Recognition of a PhyR sigma2 domain-containing protein by an antibody Fv

A tryptophan in a loop, just beyond the end of a helix, is the most distinctive residue of this site on the PhyR sigma2 domain-containing protein of Caenispirillum bisanense. Leucines, valines and prolines give the site a nonpolar surface, while arginines and glutamates supply charge.

The target, possibly one domain of the full protein: MLDASALRHHLPRLRRHAYLLTGSRMAADCAVAMAVARLPRDPSRRPQAPSLTAVFRELHAATEQLVCPADDGLPPLHVRLLALPAEQRGLVVLVTVEWVSLDEACAVCDVAPHHGPELLAEGRAALEARYRPGRLSRAL

The starting Fv: VH: QVQLQQSGDDLVKPGASVKLSCKASGYTFTDYAMDWIKQRPGQGLEWIGRIIIFSGQIYYNEIFKGKATLTVDISSSTAYIQLSSLSSEDSAVYFCARSNIFLKYMDYWGQGTSVTVSS VL: DIQMTQSPASLSASVGETVTITCRTSGDIDGDLAWYQQKQGKSPQLLVYNADNLADGVPSRFSGSGSVTQYTLKISSLQPEDFGNYYCQHTYQAPPTFGGGTKVEIK

In silico complex, binder last:
């Protein structure tokens, strides 16, 4: 759980995450600002501090609202990441880069949990030439 | 051909710091992550942390927070680990390993750098 | 943290025998398991990833299997170059911990 002070310490991580999703430093900065502005701003009512999941959810929503061209000169892997469908891109980054559980990643991306394993496997396969969708997908 | 060339072995005094390097060649450096692993003499493997090269995101094993600092220099395709406030428990071989950022396995390893902390 | 328990801690076998090394996990890791070989004084080398995928260049006498919390590495027709230490590692979540290792001695 993150109060406002703890959230400030996570801002660099959130900015990097938004940059992965958008390929644009400008879009990433805007998305972080939008996400922070949308979090509950009345702690005096004793609301639970926003979870990391809630913060990522607002961040992903903000990145979907921004229409900015990606920066020039992105690494080839980043270019491939941006070519993924938005749901697959979100699941891949949350699960494989941020080490968020698949269930939490599905909640962030508004993906039905039973669809998560297949979408994640498809995204991984598209990014890695030697990846074989395997046991993870078969559990369905 | 993928190669990870690590810096030479080091003999250091307690309380000092050391910075170890791992130079990558034979692949697109920014397509992978780099992991660091500690092995004390006669003991098993202990994961230190991972840096995602193209984004600079870093993950540490909690027991190495404050001890290890991971960095990269993309222009020279080199990853670094700095170990601070060295004590005898830091005497070990330190490996770098290239890891797949999506499947997370470590397919190529450096030769290791031996750090010996002597009083 | 997910705990990794390897067994046996050591074994001795003759050339040509089949040996099996087991790795048990404290929680379901959904097949996100790798096996490494480390020869004396050398760096580890990847053998298997995702429980049952052979890494490039690894002889077919190596095979991995398992699911949920129990995984195995099988070495068929053991060769002299196969002696050394074997480690499992989960890659399911942070920290991706290693097993304690299995020493395979030839003779």

Every structure and effect on binding described here is a computational prediction, presumably a reasonable guess, and none was measured. Residues are numbered sequentially along each chain, and those of the binder are marked VH or VL.

In the starting model, VH Trp47, VH Arg50, VH Tyr59, VL Ala94 and VL Pro96 gathered around target Trp99. VH Phe54 lay against target Leu20, Pro75, Leu77 and His78, and VH Phe102 against target Leu77, Val92 and Leu127. Aspartates in CDR-L2 formed salt bridges with arginines near the target's C-terminus.

1. The first round put valine in place of VH Thr30, in CDR-H1, and predicted affinity stayed about level. Threonine had only grazed target Pro75, whereas valine, similar in shape but nonpolar, rested against it. The backbone of VH Ser55 gained a hydrogen bond to target Arg16, but other contacts lapsed, including that of VH Phe54 with the same proline. Gains and losses may have cancelled, and the change was not kept.

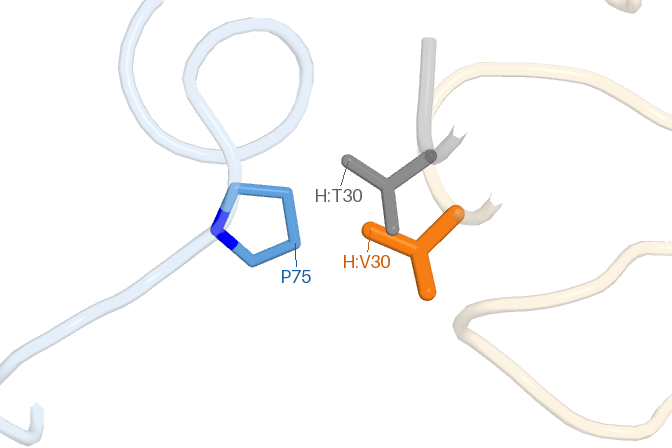
Valine in place of VH Thr30 beside target Pro75, with the old side chain gray, the new one orange and the target blue. In every panel, a dashed line is a polar contact in that particular model; a bond that most other predictions lack is treated as absent in the text.

2. With alanine in place of VL Gly31, in CDR-L1, the design ranked about the same as the start. A marginal contact with target Arg135 gave way to an equally marginal one with target Arg138. The pose shifted, and VL Asp52 lost its salt bridge to target Arg135. The added methyl group apparently found little to engage, and glycine stayed.

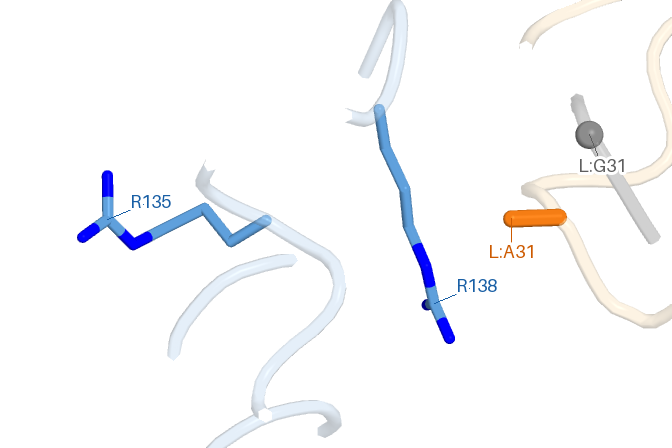
Alanine in place of VL Gly31, with target Arg135 and Arg138.

3. Leucine in place of VH Gln57, in CDR-H2, left the modelled interaction about as strong as before. Glutamine had lain against target Arg16 and hydrogen-bonded to target Glu98. Leucine, whose side chain cannot form such a bond, only brushed these residues and target Val97. The glutamine's contacts therefore seemed to be worth little, though leucine offered no advantage and was dropped.

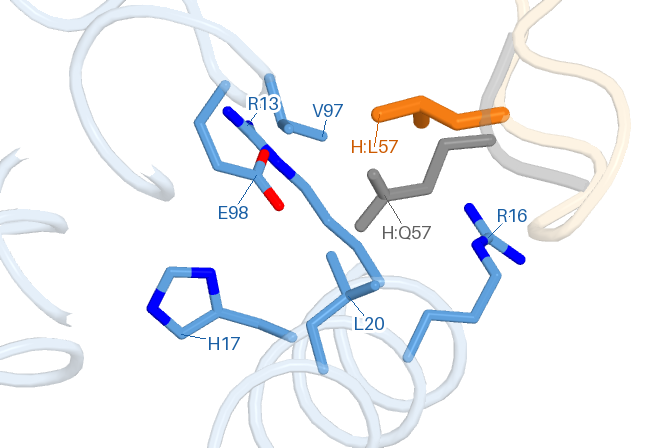
Leucine in place of VH Gln57, with target residues including Arg16, Val97 and Glu98.

4. Glutamate in place of VH Phe102, in CDR-H3, made predicted affinity fall steeply. The phenyl ring had sat among target Leu77, Val92 and Leu127, and without it the Fv could not be placed reliably. A carboxylate is costly to remove from water, and these nonpolar neighbors would presumably give nothing in return. Phenylalanine was retained.

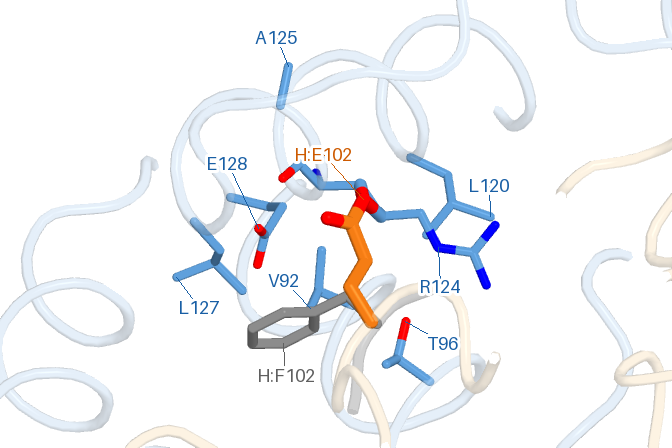
Glutamate in place of VH Phe102, with target residues including Val92, Arg124, Leu127 and Glu128.

5. Alanine in place of VH Tyr59, in CDR-H2, was expected neither to help nor to hurt appreciably. Tyrosine had touched target Val97, Glu98 and Trp99, with hydrogen bonds to the backbone of the first two and to the glutamate side chain. Alanine kept only the tryptophan contact, while the backbone of VH Ser55 gained a hydrogen bond to target Arg16. The contacts did not readily explain why so large a loss was tolerated. Tyrosine stayed.

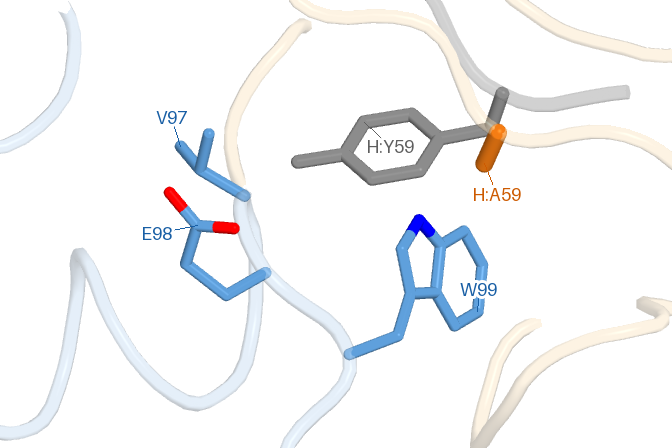
Alanine in place of VH Tyr59, with target Val97, Glu98 and Trp99.

6. Valine in place of VL Ala94, in CDR-L3, was predicted to strengthen binding. Both residues lay against target Trp99, and the larger, branched valine plausibly covered more of the indole ring. Elsewhere, VH Lys104 gained a hydrogen bond to the backbone of target Val95, while VH Tyr59 lost one to the backbone of target Glu98 and VL Asp52 lost its salt bridge to target Arg135. This variant became the best design so far and the basis of the next round.

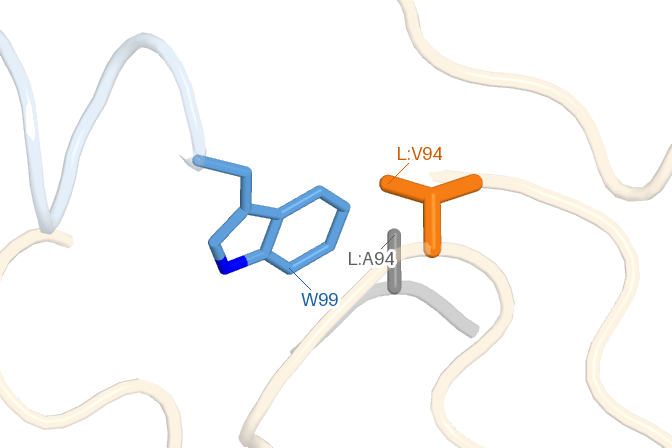
Valine in place of VL Ala94, with target Trp99.

7. With leucine in place of VH Phe102, the design ranked lower than the best design so far. There the ring contacted target Leu77, Val92, Thr96 and Leu127, and the residue's backbone hydrogen-bonded to target Arg124. The leucine variant gave no dependable binding geometry and was discarded. Taken with the glutamate result, this suggested that nonpolar character alone was insufficient, and that the ring's size or flatness also mattered.

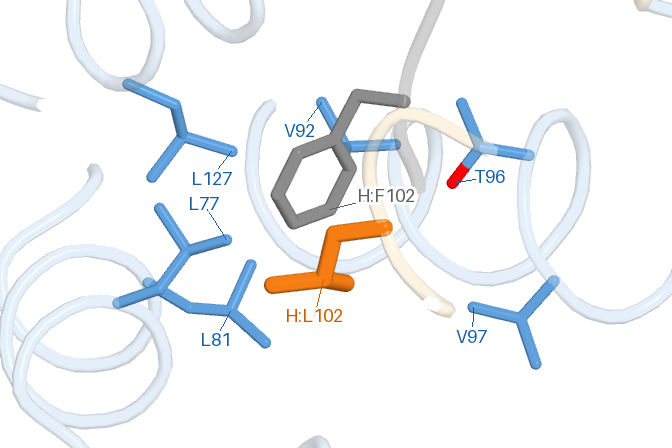
Leucine in place of VH Phe102, with target residues including Leu77, Val92, Thr96 and Leu127.

8. Serine in place of VH Asp31, in CDR-H1, weakened the modelled interaction. Aspartate had rested against target Leu77 and hydrogen-bonded to its backbone, whereas serine merely skimmed target Pro75. The target leucine lies near the start of a helix, where free backbone NH groups often welcome a carboxylate. Serine, shorter and uncharged, probably could not fill that role, and it was not kept.

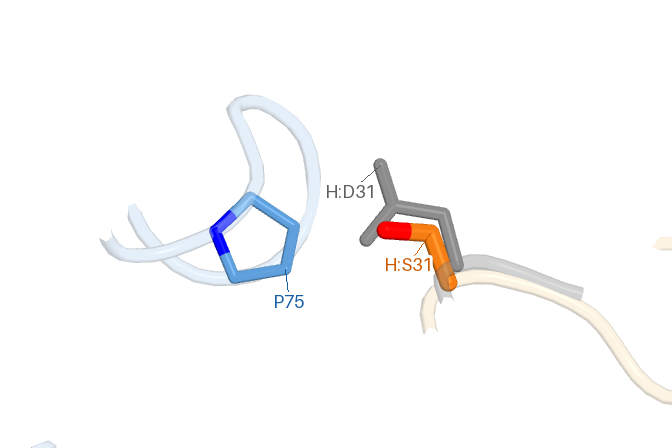
Serine in place of VH Asp31 near target Pro75, with the old binder laid onto the new pose.

9. Valine in place of VH Asp31 was expected to hurt badly. The position of the Fv became uncertain, so no new contacts could be assigned. A likely reason was that valine could not accept the hydrogen bond from target Leu77 and would set a branched hydrocarbon beside polar backbone. Aspartate remained.

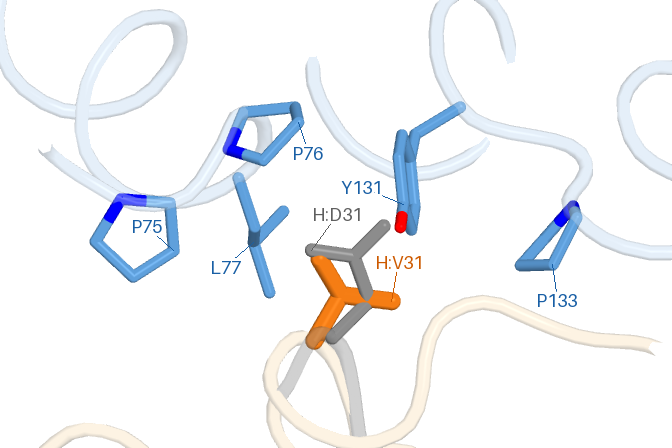
Valine in place of VH Asp31, laid onto the earlier design's pose, with target residues including Pro75, Pro76 and Leu77.

10. This round combined tryptophan in place of VH Asp31 with leucine in place of VH Ile52, in CDR-H2, and predicted affinity fell. Tryptophan leaned on target Pro75, giving up the aspartate's hydrogen bond, and leucine hardly reached target Val97, like the isoleucine before it. The pose shifted, with VH Phe54 exchanging target Leu20 for Tyr19. The lost hydrogen bond would fit the earlier results, but the effects of the two changes could not be separated. Neither was kept.

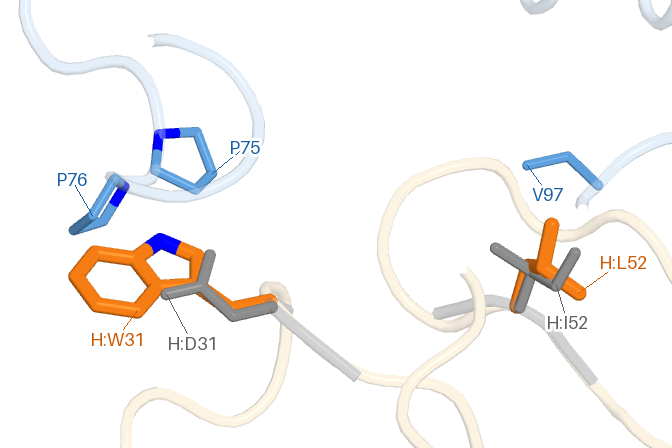
Tryptophan in place of VH Asp31 and leucine in place of VH Ile52, with target Pro75, Pro76 and Val97 and the old binder laid onto the new pose.

11. Asparagine in place of VH Ile101, in CDR-H3, was predicted to weaken binding greatly. Isoleucine had made only glancing contact with target Leu77, Thr96 and Val97, yet the variant had no trustworthy pose and was set aside. Such light contacts did not account for the size of the loss. The isoleucine may have supported the loop's shape or occupied a space too nonpolar for an amide.

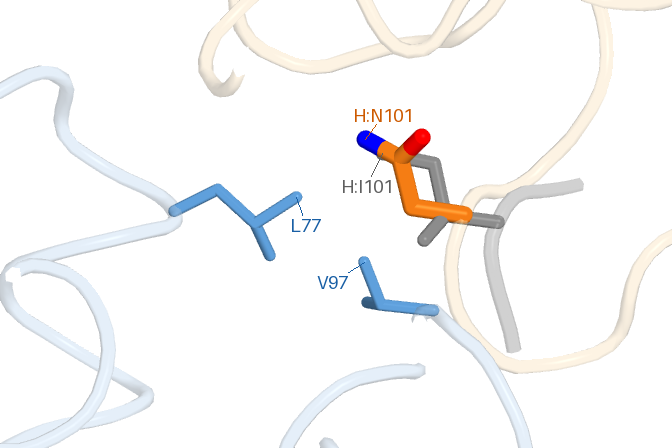
Asparagine in place of VH Ile101, with target Leu77 and Val97.

12. Glutamate in place of VH Asp31, together with tyrosine in place of VH Phe54 in CDR-H2, ranked lower. The aspartate had bonded to the backbone of target Leu77, and the phenylalanine had nestled against target Leu20, Pro75 and His78. Although the changes added only a methylene and a hydroxyl group, the complex could no longer be modelled with confidence. This round alone could not apportion the loss, and both changes were dropped.

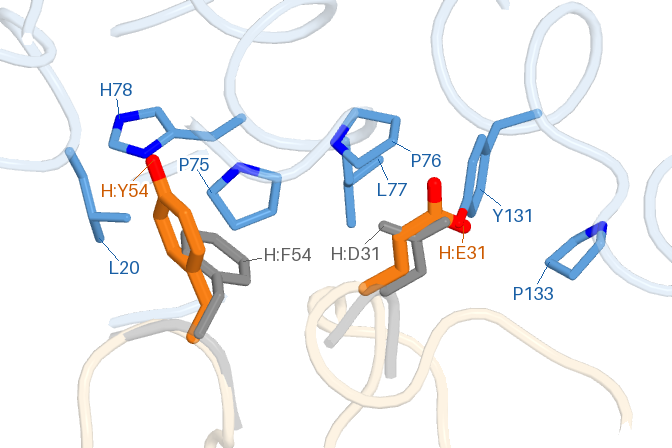
Glutamate in place of VH Asp31 and tyrosine in place of VH Phe54, laid onto the earlier design's pose, with target residues including Leu20, Pro75, Leu77 and His78.

13. With histidine in place of VH Ile101, the modelled interaction got weaker. No reliable arrangement emerged to compare with the isoleucine's light touch on target Leu77, Thr96 and Val97. Histidine and asparagine differ in shape but are both polar, so the position appeared to prefer an aliphatic side chain. Isoleucine stayed.

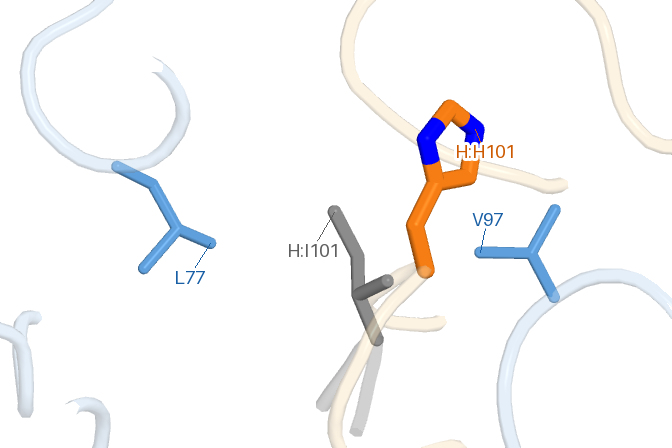
Histidine in place of VH Ile101, with target Leu77 and Val97.

14. Tyrosine in place of VH Phe54, this time alone, ranked far lower. The variant's placement was doubtful, but the original ring's position among target Leu20, Pro75 and His78 suggested that a hydroxyl would lack room or a hydrogen-bonding partner. This change could have sufficed for the loss in round 12, although the contacts did not explain why that pair fared less badly. Phenylalanine was retained.

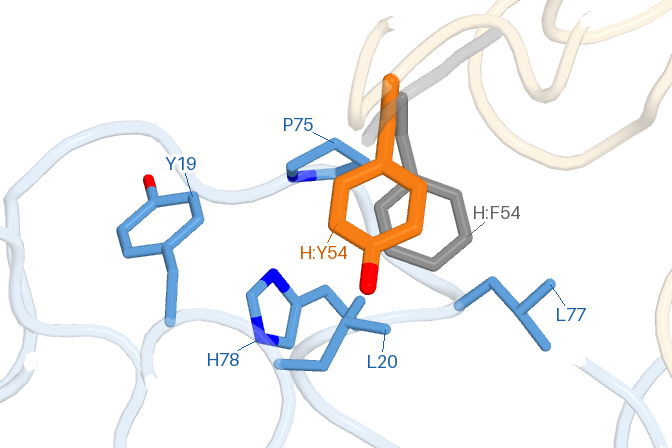
Tyrosine in place of VH Phe54, laid onto the earlier design's pose, with target Tyr19, Leu20, Pro75, Leu77 and His78.

15. With alanine in place of VH Ser55, in CDR-H2, predicted affinity rose sharply. Both side chains sat against target Leu20, so removing the hydroxyl probably spared the cost of holding a polar group against hydrocarbon. New contacts also formed between VH Phe54 and target Leu81, VH Gln57 and target Val97, and VH Ile101 and target Thr96. The gain came despite the loss of hydrogen bonds from VH Tyr59 to target Glu98 and from VH Lys104 to target Val95. The alanine joined VL Val94 in the best design so far.

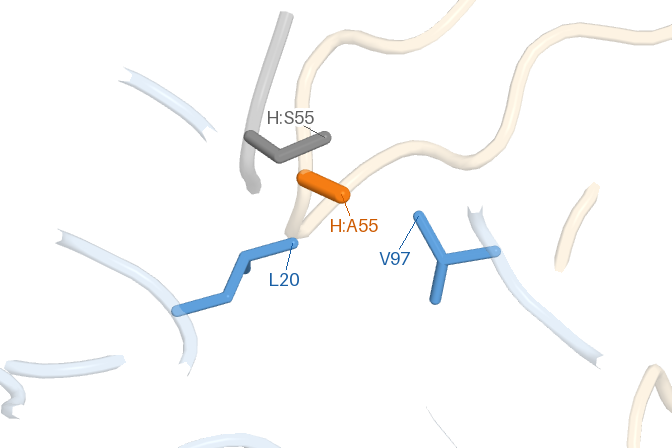
Alanine in place of VH Ser55, with target Leu20 and Val97.

16. Arginine in place of VH Gln57 and arginine in place of VH Lys104, in CDR-H3, were together expected to help. The glutamine had hydrogen-bonded to target Arg16 and touched target Val97. VH Arg57 lay along both and formed a salt bridge with target Glu98, though it came near the like charges of target Arg13 and Arg16. The lysine had stood close to the positive charge of target Arg124, whereas VH Arg104 hydrogen-bonded to the backbone of target Val95 and rested on target Trp99. The backbone of VL Tyr92 also gained a hydrogen bond to that tryptophan, while VH Asp31 lost its bond to target Leu77. Neither arginine could be credited alone, and both were kept.

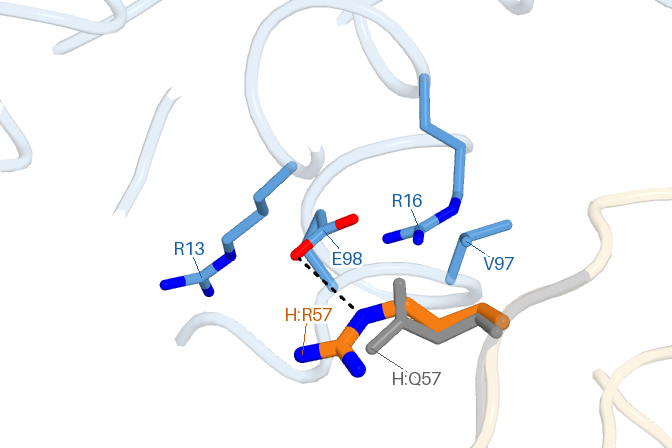
Arginine in place of VH Gln57, with target Arg13, Arg16, Val97 and Glu98.

The best design overall was that of round 16, carrying VL Val94, VH Ala55, VH Arg57 and VH Arg104. It ranked far higher than the start, and its interface was predicted with confidence.

The final Fv: VH: QVQLQQSGDDLVKPGASVKLSCKASGYTFTDYAMDWIKQRPGQGLEWIGRIIIFAGRIYYNEIFKGKATLTVDISSSTAYIQLSSLSSEDSAVYFCARSNIFLRYMDYWGQGTSVTVSS VL: DIQMTQSPASLSASVGETVTITCRTSGDIDGDLAWYQQKQGKSPQLLVYNADNLADGVPSRFSGSGSVTQYTLKISSLQPEDFGNYYCQHTYQVPPTFGGGTKVEIK

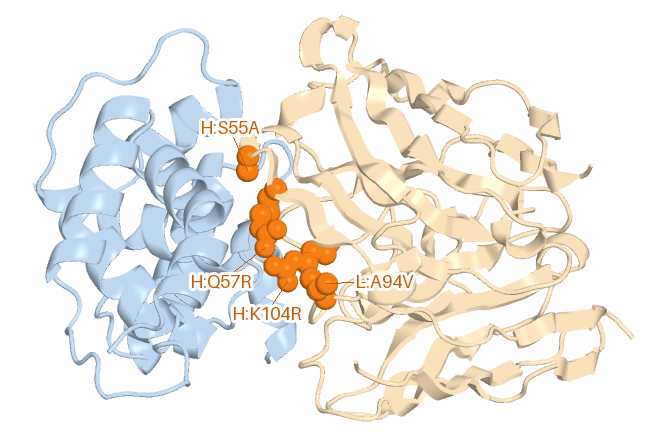
The whole final complex, with the target pale blue, the binder pale orange and the side chains that differ from the start as orange spheres.

The predictions favored a binder that met this target's nonpolar surface with closely fitted hydrocarbon. VH Phe54 finished against target Leu20, Pro75, Leu77, His78, Leu81 and Val97, with the small, nonpolar VH Ala55 beside it. In CDR-H3, the preferred residues were the aliphatic VH Ile101 and the aromatic VH Phe102, the latter against target Thr96, Arg124, Leu127 and Glu128. At target Trp99, VL Val94 was favored over alanine, sharing the ring with VH Arg50, VH Tyr59, VH Arg104 and VL Pro96.

Among polar residues, the predictions favored VH Arg57 and VH Arg104 as a pair, long side chains that reached target Glu98 and the backbone of target Val95. VH Asp31 was preferred to serine or valine, although its hydrogen bond was absent from the final model. VH Tyr59 seemed less important in the starting design than its contacts implied. The changes to avoid, on these predictions, were replacing VH Asp31, trading the ring of VH Phe102 for a smaller aliphatic group, and putting polar or charged side chains at VH positions 54, 55, 101 or 102. At the first two of these, even a single hydroxyl was disfavored.